Side-chain changes in a minibinder against the SFH5 CRAL-TRIO domain

A histidine on a β-strand, with two tyrosines and a lysine nearby, marks a polar patch in an otherwise largely hydrophobic site. The site belongs to the CRAL-TRIO domain of phosphatidylinositol transfer protein SFH5 from Cryptococcus neoformans var. neoformans serotype D. All structures and binding effects described here are computed, and none has been tested experimentally.

Target sequence: DFEGLGYVTKIKKNDGGDEIVTWNVYGAVKDLKSTFGDLDRFLRWRVNLMEEAIAHLHLATTSTPIPDFNAGIDPHRMAQVHLYEGVSFLRMDPHVKAASKATIELMAANYPELLSRKFFVGVPLIMSWMFQAVRMFVSAETAKKFVVISYKENLANELGELEGVPKEYGGKGLSLG

Starting binder, 63 residues: GGAIFLFLVQLIFEDYADDNFDDDFDFLYDSFFDDDDNFDEDGFFDLLFSPKFRRILRRRLRR

Structure prediction before any mutation:
Amino acid sequence: DFEGLGYVTKIKKNDGGDEIVTWNVYGAVKDLKSTFGDLDRFLRWRVNLMEEAIAHLHLATTSTPIPDFNAGIDPHRMAQVHLYEGVSFLRMDPHVKAASKATIELMAANYPELLSRKFFVGVPLIMSWMFQAVRMFVSAETAKKFVVISYKENLANELGELEGVPKEYGGKGLSLG
Amino acid sequence: GGAIFLFLVQLIFEDYADDNFDDDFDFLYDSFFDDDDNFDEDGFFDLLFSPKFRRILRRRLRR
């Protein structure tokens, strides 16, 4: 099942606009087969989460004057958080492999370039080192889109908002859910 | 092992579609994991110095 695996929240920016945050809580998976074994069911759940985020983004942008009257959603007002706390993979599970590949392909094809920034939280320090190596091969502008955080309590500072971010992630807000 | 791979593929591939996706994904997976899907430390470190990995990064991340 999918309880606790995904959330959509809103944070307030100082400029009066909103940023929509999608949360992927990988540590909440209780059983890999039950969550990822029926791939079509999982992908529909994941699309619904993204569509919920887009709906919130659309509502947030309608309170702002739109110079062209037909201007679309501002894709740079959506952030994505990947939470790896509690994930223990010494071996790759084939259901996880299939789900990750299909999710990435679906998101890339149907929701391209909607994200302002991606946050990778609760990663081991070796992953931070690997990110530094990757940064050597990409532009500084591209590298700014990715934020790697080893300790979850530092997330609120990186998101730039304390009130809308739960206390367990360094904010002052309520727990997710 | 697996969390590192998930981090990398989510970082590299999620922003837009590319005809090379299947081949690039499989290349990275085969570098990270042996035939039993266990983390292959030597393959992982060889990946970091691979010209093919650099080409994937430049193509996907617009270097």
């Amino acid at each position: 099942d999918f309880e606790g695996l995904g959330y959509v929240t809103k944070i307030k920016k100082n400029d009066g606009g909103d940023e929509i945050v999608t949360w992927n809580v990988y540590g909440a998976v209780k059983d890999l087969k039950s969550t990822f074994g029926d791939l079509d069911r999982f992908l529909r759940w994941r699309v619904n989460l993204m569509e919920e985020a887009i709906a919130h983004l659309h509502l947030a942008t309608t309170s702002t004057p739109i110079p062209d009257f037909n201007a679309g959603i501002d894709p740079h007002r959506m952030a994505q958080v990947h939470l790896y706390e509690g994930v223990s993979f010494l071996r790759m599970d084939p259901h996880v492999k299939a789900a990750s590949k299909a999710t990435i392909e679906l998101m890339a094809a149907n929701y391209p370039e909607l994200l302002s920034r991606k946050f990778f939280v609760g990663v081991p320090l070796i992953m931070s080192w690997m990110f530094q190596a990757v940064r050597m091969f990409v532009s500084a502008e591209t590298a700014k889109k990715f934020v790697v955080i080893s300790y979850k309590e530092n997330l609120a500072n990186e998101l730039g908002e304390l009130e809308g971010v739960p206390k367990e992630y360094g904010g002052k807000g309520l727990s997710l859910g | 092992g697996g969390a590192i791979f998930l981090f990398l593929v989510q970082l590299i591939f999620e922003d837009y579609a590319d005809d090379n996706f299947d081949d690039d994904f499989d290349f990275l997976y085969d570098s990270f994991f042996d035939d039993d899907d266990n983390f292959d430390e030597d393959g992982f470190f060889d990946l970091l110095f691979s010209p093919k990995f650099r080409r994937i990064l430049r193509r996907r991340l617009r270097r």

Binder helix 1 lies against the target's strands and adjoining helices. Helix 2 follows the target helix bearing K101, while helices 3 and 4 cover target M130 and F137.

Round 1 makes three mutations in helix 1: I4->E, Q10->F and E14->D. Initially I4 touches target I126, M127 and M130, Q10 hydrogen-bonds to target Y26 and Y84, and E14 forms a salt bridge with target K118. The predicted outcome is a gain of affinity, and the variant becomes the current lead. E4 lies against target P124 and M127, F10 meets H82, S100 and I104, and the shorter D14 loses the bridge. Burial of the phenyl ring may outweigh the lost polar bonds, although no mutation is isolated.

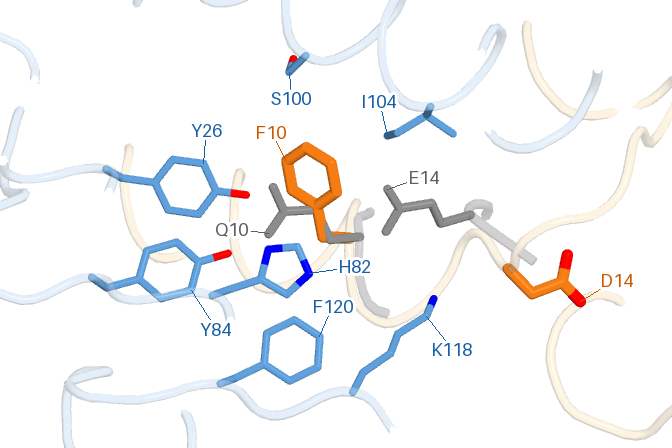
Q10->F and E14->D, with old side chains in gray, new ones in orange, and target residues including H82, I104 and K118 in blue. These views use one predicted model apiece and draw its polar contacts as dashes; the description keeps to bonds found in a majority of the models.

Round 2 combines F10->H, D37->G and L48->I. F10 contacts target H82, S100 and I104, loop residue D37 bonds to the backbone of target M92, and L48 in helix 3 touches target M130. The variant is predicted to associate about as readily as the current lead, which is retained. H10 hydrogen-bonds to target Y84, G37 keeps the backbone bond, and I48 adds target W129. Lost backbone bonds to target F89 and L90 may offset these additions.

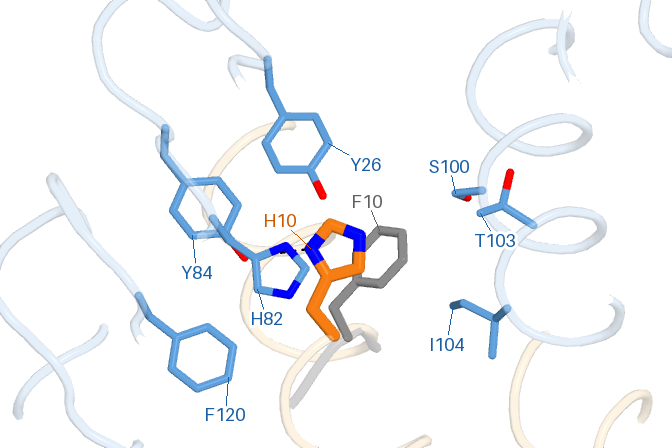
F10->H beside target Y26, H82, Y84 and I104.

Round 3 introduces G1->L, F7->W and L61->W. G1 grazes target F89 and L90, F7 occupies a pocket formed by target Y84, F120, V123, M127 and V148, and L61 in helix 4 meets target V138 and F146. After these mutations, the binder shows a large computed loss in affinity relative to the current lead. L1 adds contacts, but W7 exchanges target Y84 and V123 for M130 and F131, and W61 loses F146. The indole at position 7 may be too bulky for the pocket.

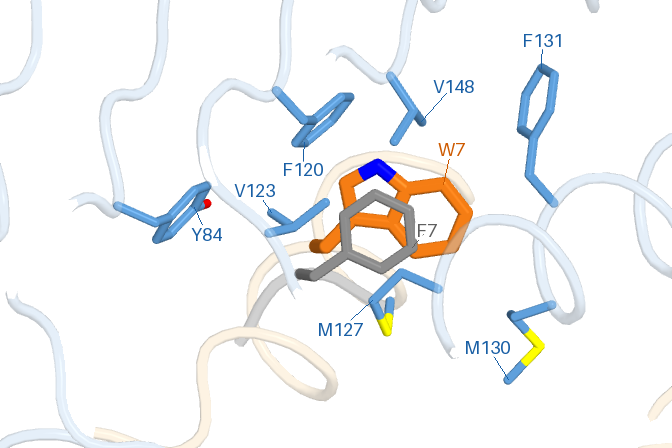
F7->W among target Y84, F120, V123, M127 and F131.

Round 4 tests L6->F, Y16->D and D37->G. L6 rests on target F89, loop residue Y16 skims target A108 and P112, and D37 makes its backbone bond. The variant is expected to fall far short of the current lead in binding. F6 extends to target Y26, V96 and S100, while binder F10 loses S100 and I104, and D16 remains peripheral. Since G37 was tolerated in round 2, crowding by the new ring is plausible, though D16 may contribute.

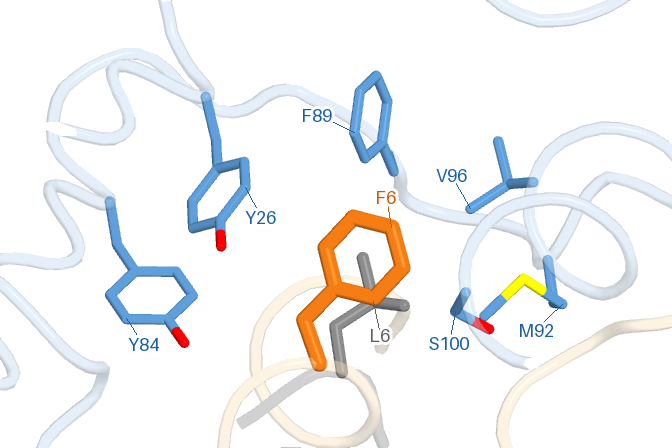
L6->F near target Y26, F89, V96 and S100.

Round 5 applies D15->Y, L61->N and R62->F. Loop residue D15 hydrogen-bonds to the target backbone at E113 and L114, L61 meets target V138 and F146, and R62 has only marginal contact. With these mutations, predicted engagement is roughly preserved, and the current lead stays. Y15 bonds to target R46 and Q80 and lies against M107, Y111 and L115. N61 bonds to the backbone of target S139, and F62 takes over the contact with F146, so one set of interactions appears to replace another.

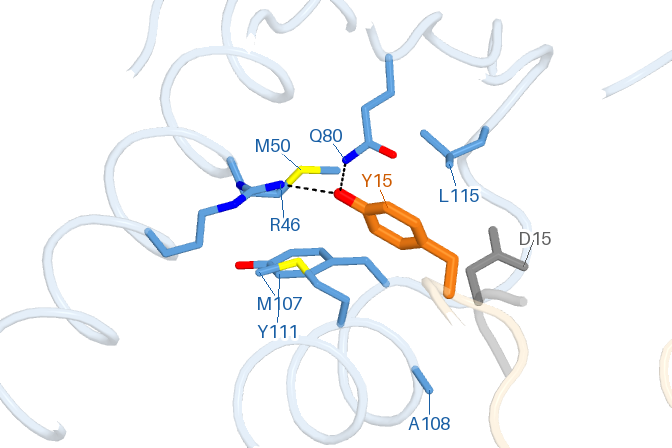
D15->Y with target R46, Q80, M107, Y111 and L115.

Round 6 comprises G2->W, L8->V and D15->I. G2 shares a backbone hydrogen bond with target F89, L8 touches target M130, and D15 holds the target's E113 loop. In silico, the combination looks like a large downgrade in binding. W2 lies among target V87, F89, M92 and V96, and V8 keeps M130. I15 touches target P112 and L115 but makes no hydrogen bonds, unlike aspartate or tyrosine here, which may account for part of the loss.

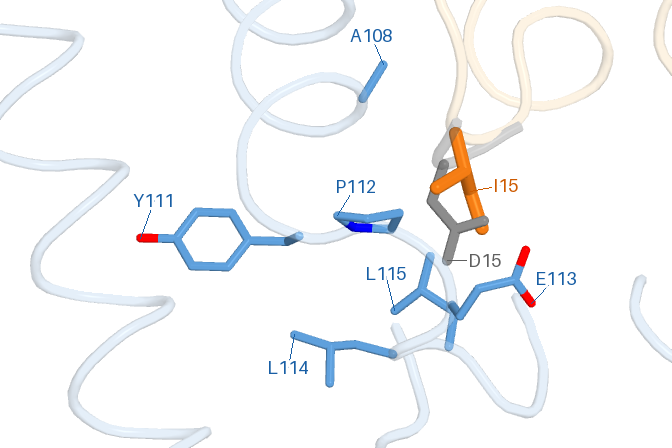
D15->I beside target P112, E113, L114 and L115.

Round 7 joins G2->W, A3->W and F10->Q. The small G2 and A3 sit against target F89 and V87, and F10 spans target H82 to I104. The predicted outcome is a loss of affinity. Q10 hydrogen-bonds to target Y26, H82 and Y84, and both tryptophans find packing partners, but binder D36 and D37 lose their bonds to target R91 and M92. Bulk at the start of helix 1 may compete with the binder's own loop for this surface.

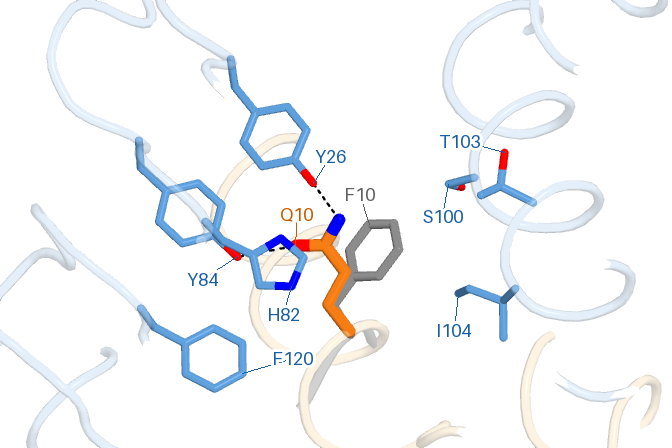
F10->Q among target Y26, H82, Y84 and I104.

Round 8 brings L6->I, V9->W and F21->N. L6 touches target F89, V9 touches target I104, and F21 in helix 2 covers target K101, I104 and E105. The variant is modeled to associate far less readily than the current lead. The binder shifts, placing I6 on target M92 and W9 on M130, with N21 almost out of contact. An oversized residue at 9 and the missing ring at 21 could both unseat it from the I104 helix.

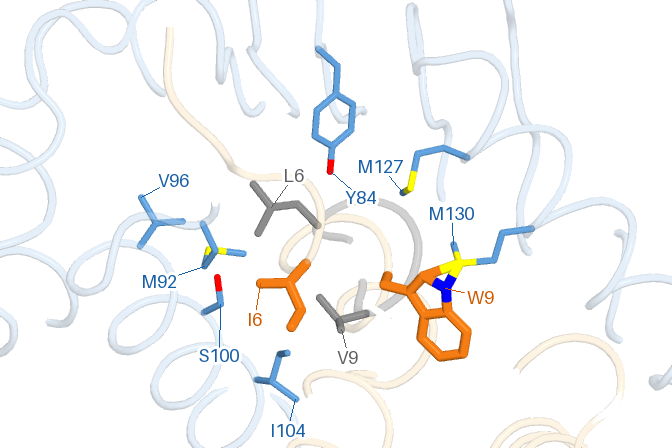
L6->I and V9->W with target M92, I104 and M130.

Round 9 makes F10->H, D14->E and A17->I. F10 lies on target H82, S100 and I104, D14 scarcely reaches target K118, and loop residue A17 grazes target A108. After these mutations, the binder shows a predicted gain in affinity and becomes the current lead. H10 nestles among target Y26, H82 and Y84, bonding to Y84. E14 bonds to target Q80 and H82 and pairs with K118, while I17 covers E105 and A108. Because H10 brought no net gain in round 2, the longer reach at 14 and 17 is the likelier cause.

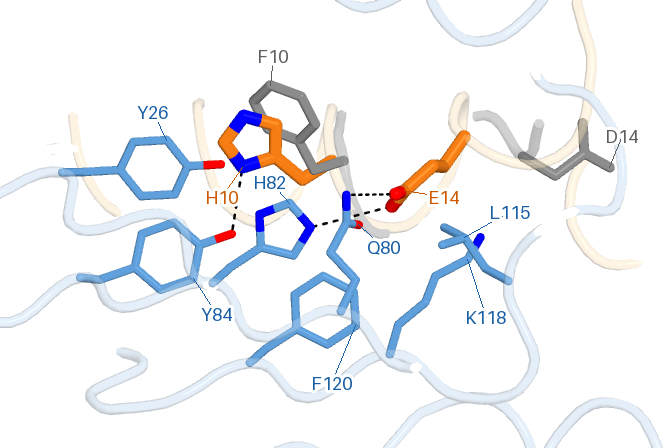
F10->H and D14->E near target Y26, Q80, H82, Y84 and K118.

Round 10 introduces F7->L, L11->Q and L57->I. F7 fills its pocket, L11 contacts target F120, F131 and F146, and L57 in helix 4 touches target F137. The variant is expected to bind far more weakly than the current lead. The binder moves, taking L7 to target Y26, V96 and S100 and I57 to V134, while Q11 hydrogen-bonds to Y26 and H82. An amide is poorly suited to a phenylalanine cluster and may draw helix 1 toward the polar patch.

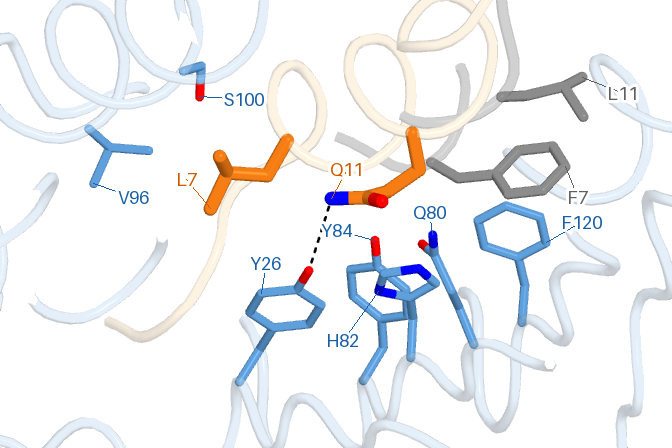
F7->L and L11->Q near target Y26, H82, V96 and F120, with the old binder laid onto the new pose.

Round 11 pairs E4->A with H10->N. E4 lies along target P124 and M127, and H10 sits among target Y26, H82 and Y84. With this pair, predicted engagement is severely impaired. A4 retains only M127, and N10 bonds to both tyrosines but no longer packs against them. Both side chains are smaller, and the added hydrogen bonding apparently cannot replace the surface they covered.

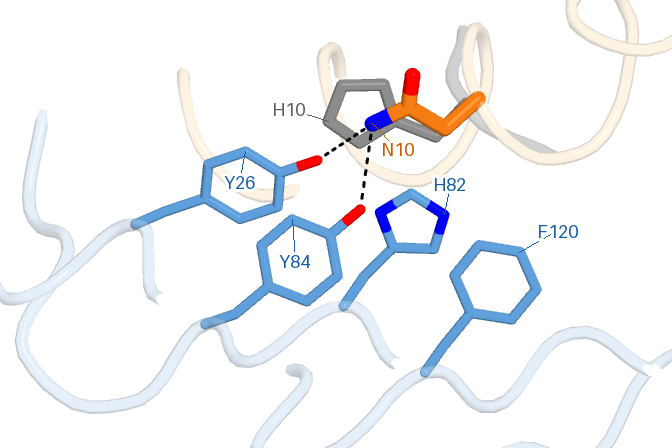
H10->N with target Y26, H82, Y84 and F120.

Round 12 tests H10->V, F39->W and R63->N. H10 bonds to target Y84, loop residue F39 holds target L90, and the terminal R63 brushes target S139. In silico, binding looks essentially unchanged, and the current lead is kept. V10 contacts target H82 and F120, W39 preserves the L90 contacts, and N63 adds backbone hydrogen bonds with S139 and T142. Nonpolar packing may substitute for the hydrogen bond at 10, unless the other mutations mask a cost.

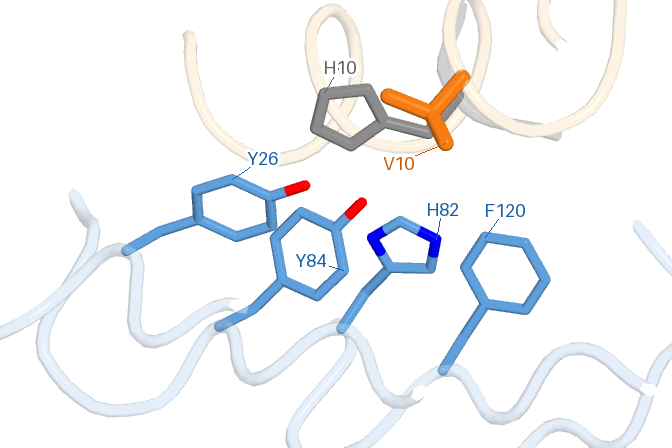
H10->V with target Y26, H82, Y84 and F120.

Round 13 combines H10->D, Y29->H and K52->E. H10 occupies the polar patch, Y29 in helix 2 touches target M92 and K97, and K52 in helix 4 has no lasting contact. The predicted outcome is a large loss of affinity. D10 bonds to target Y26 and Y84, H29 loses M92, and E52 remains unengaged. The cost of burying a carboxylate among aromatic rings is a likely contributor.

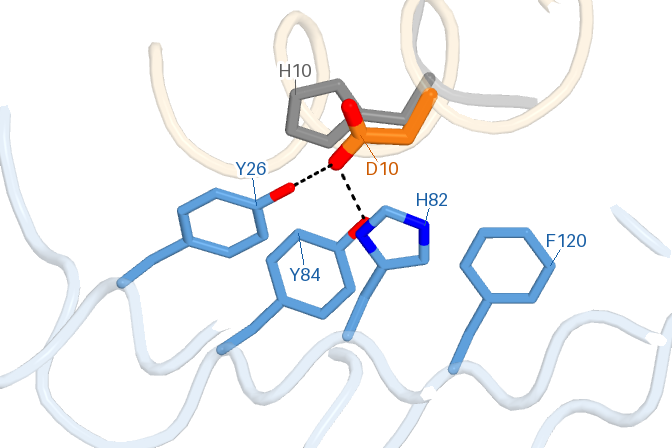
H10->D with target Y26, H82, Y84 and F120.

Round 14 applies F7->I and F25->Y. F7 sits in the pocket around target F120, and F25 in helix 2 rests on target K97 and K101. The variant is predicted to associate slightly more readily than the current lead, and replaces it. I7 keeps most pocket contacts, trading target V148 for F131, and Y25 retains only K101. Binder E14 loses its salt bridge, and the contacts do not clearly explain the small gain.

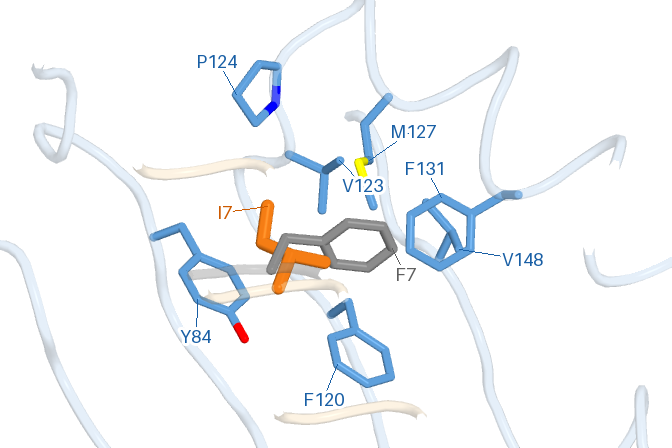
F7->I among target Y84, F120, V123, M127 and F131.

Round 15 pairs L11->Y with F21->W. L11 contacts target F120, F131, V134 and F146, and F21 covers target K101, I104 and E105. After these mutations, the binder shows a computed loss in affinity relative to the current lead. W21 adds a hydrogen bond to target E105, but Y11 loses V134 and a backbone bond to K118. Binder I7 also leaves target F120, and H10 loses its bond to Y84, suggesting that tyrosine displaces its neighbors.

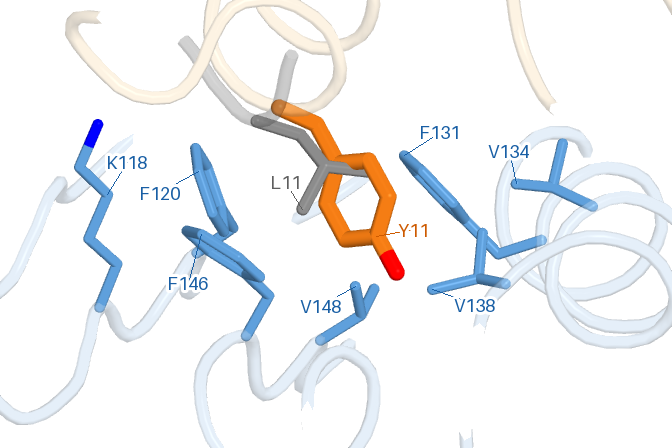
L11->Y beside target K118, F120, F131, V134 and F146.

The best design is the round 14 variant, which is predicted to bind far better than the start. It carries I4->E, F7->I, Q10->H, A17->I and F25->Y, with position 14 returned to glutamate.

Final sequence: GGAEFLILVHLIFEDYIDDNFDDDYDFLYDSFFDDDDNFDEDGFFDLLFSPKFRRILRRRLRR

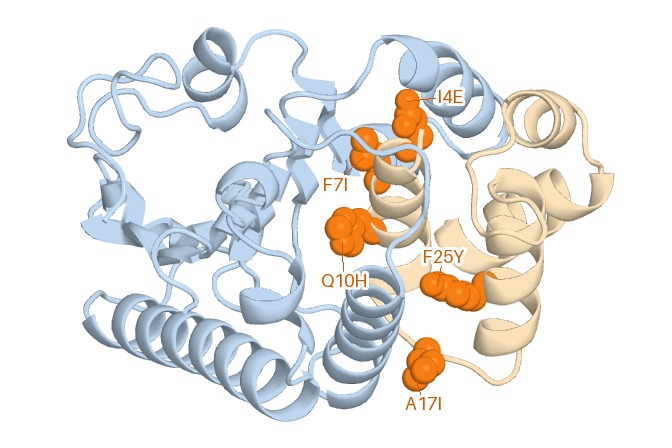
The final complex, with the target in pale blue, the binder in pale orange, and side chains that differ from the start as orange spheres.

The predictions favor an interface centered on binder helix 1, although the grouped mutations make each preference an inference. Position 7 suits isoleucine or phenylalanine, and position 11 leucine, against the hydrophobic surface around target F120 and F131. Position 10 suits an uncharged side chain that packs against target H82, with histidine, phenylalanine and valine all accommodated. Glutamate at 14 reaches the polar patch, position 15 favors a side chain able to hydrogen-bond, and isoleucine at 17 and phenylalanine at 21 cover the target helix around E105.

The predictions disfavor larger aromatic residues at binder positions 2, 3, 6, 7, 9 and 11, glutamine at 11, and aspartate or an amide at 10. Added contacts appear to help only when helix 1 keeps its seat and its existing packing.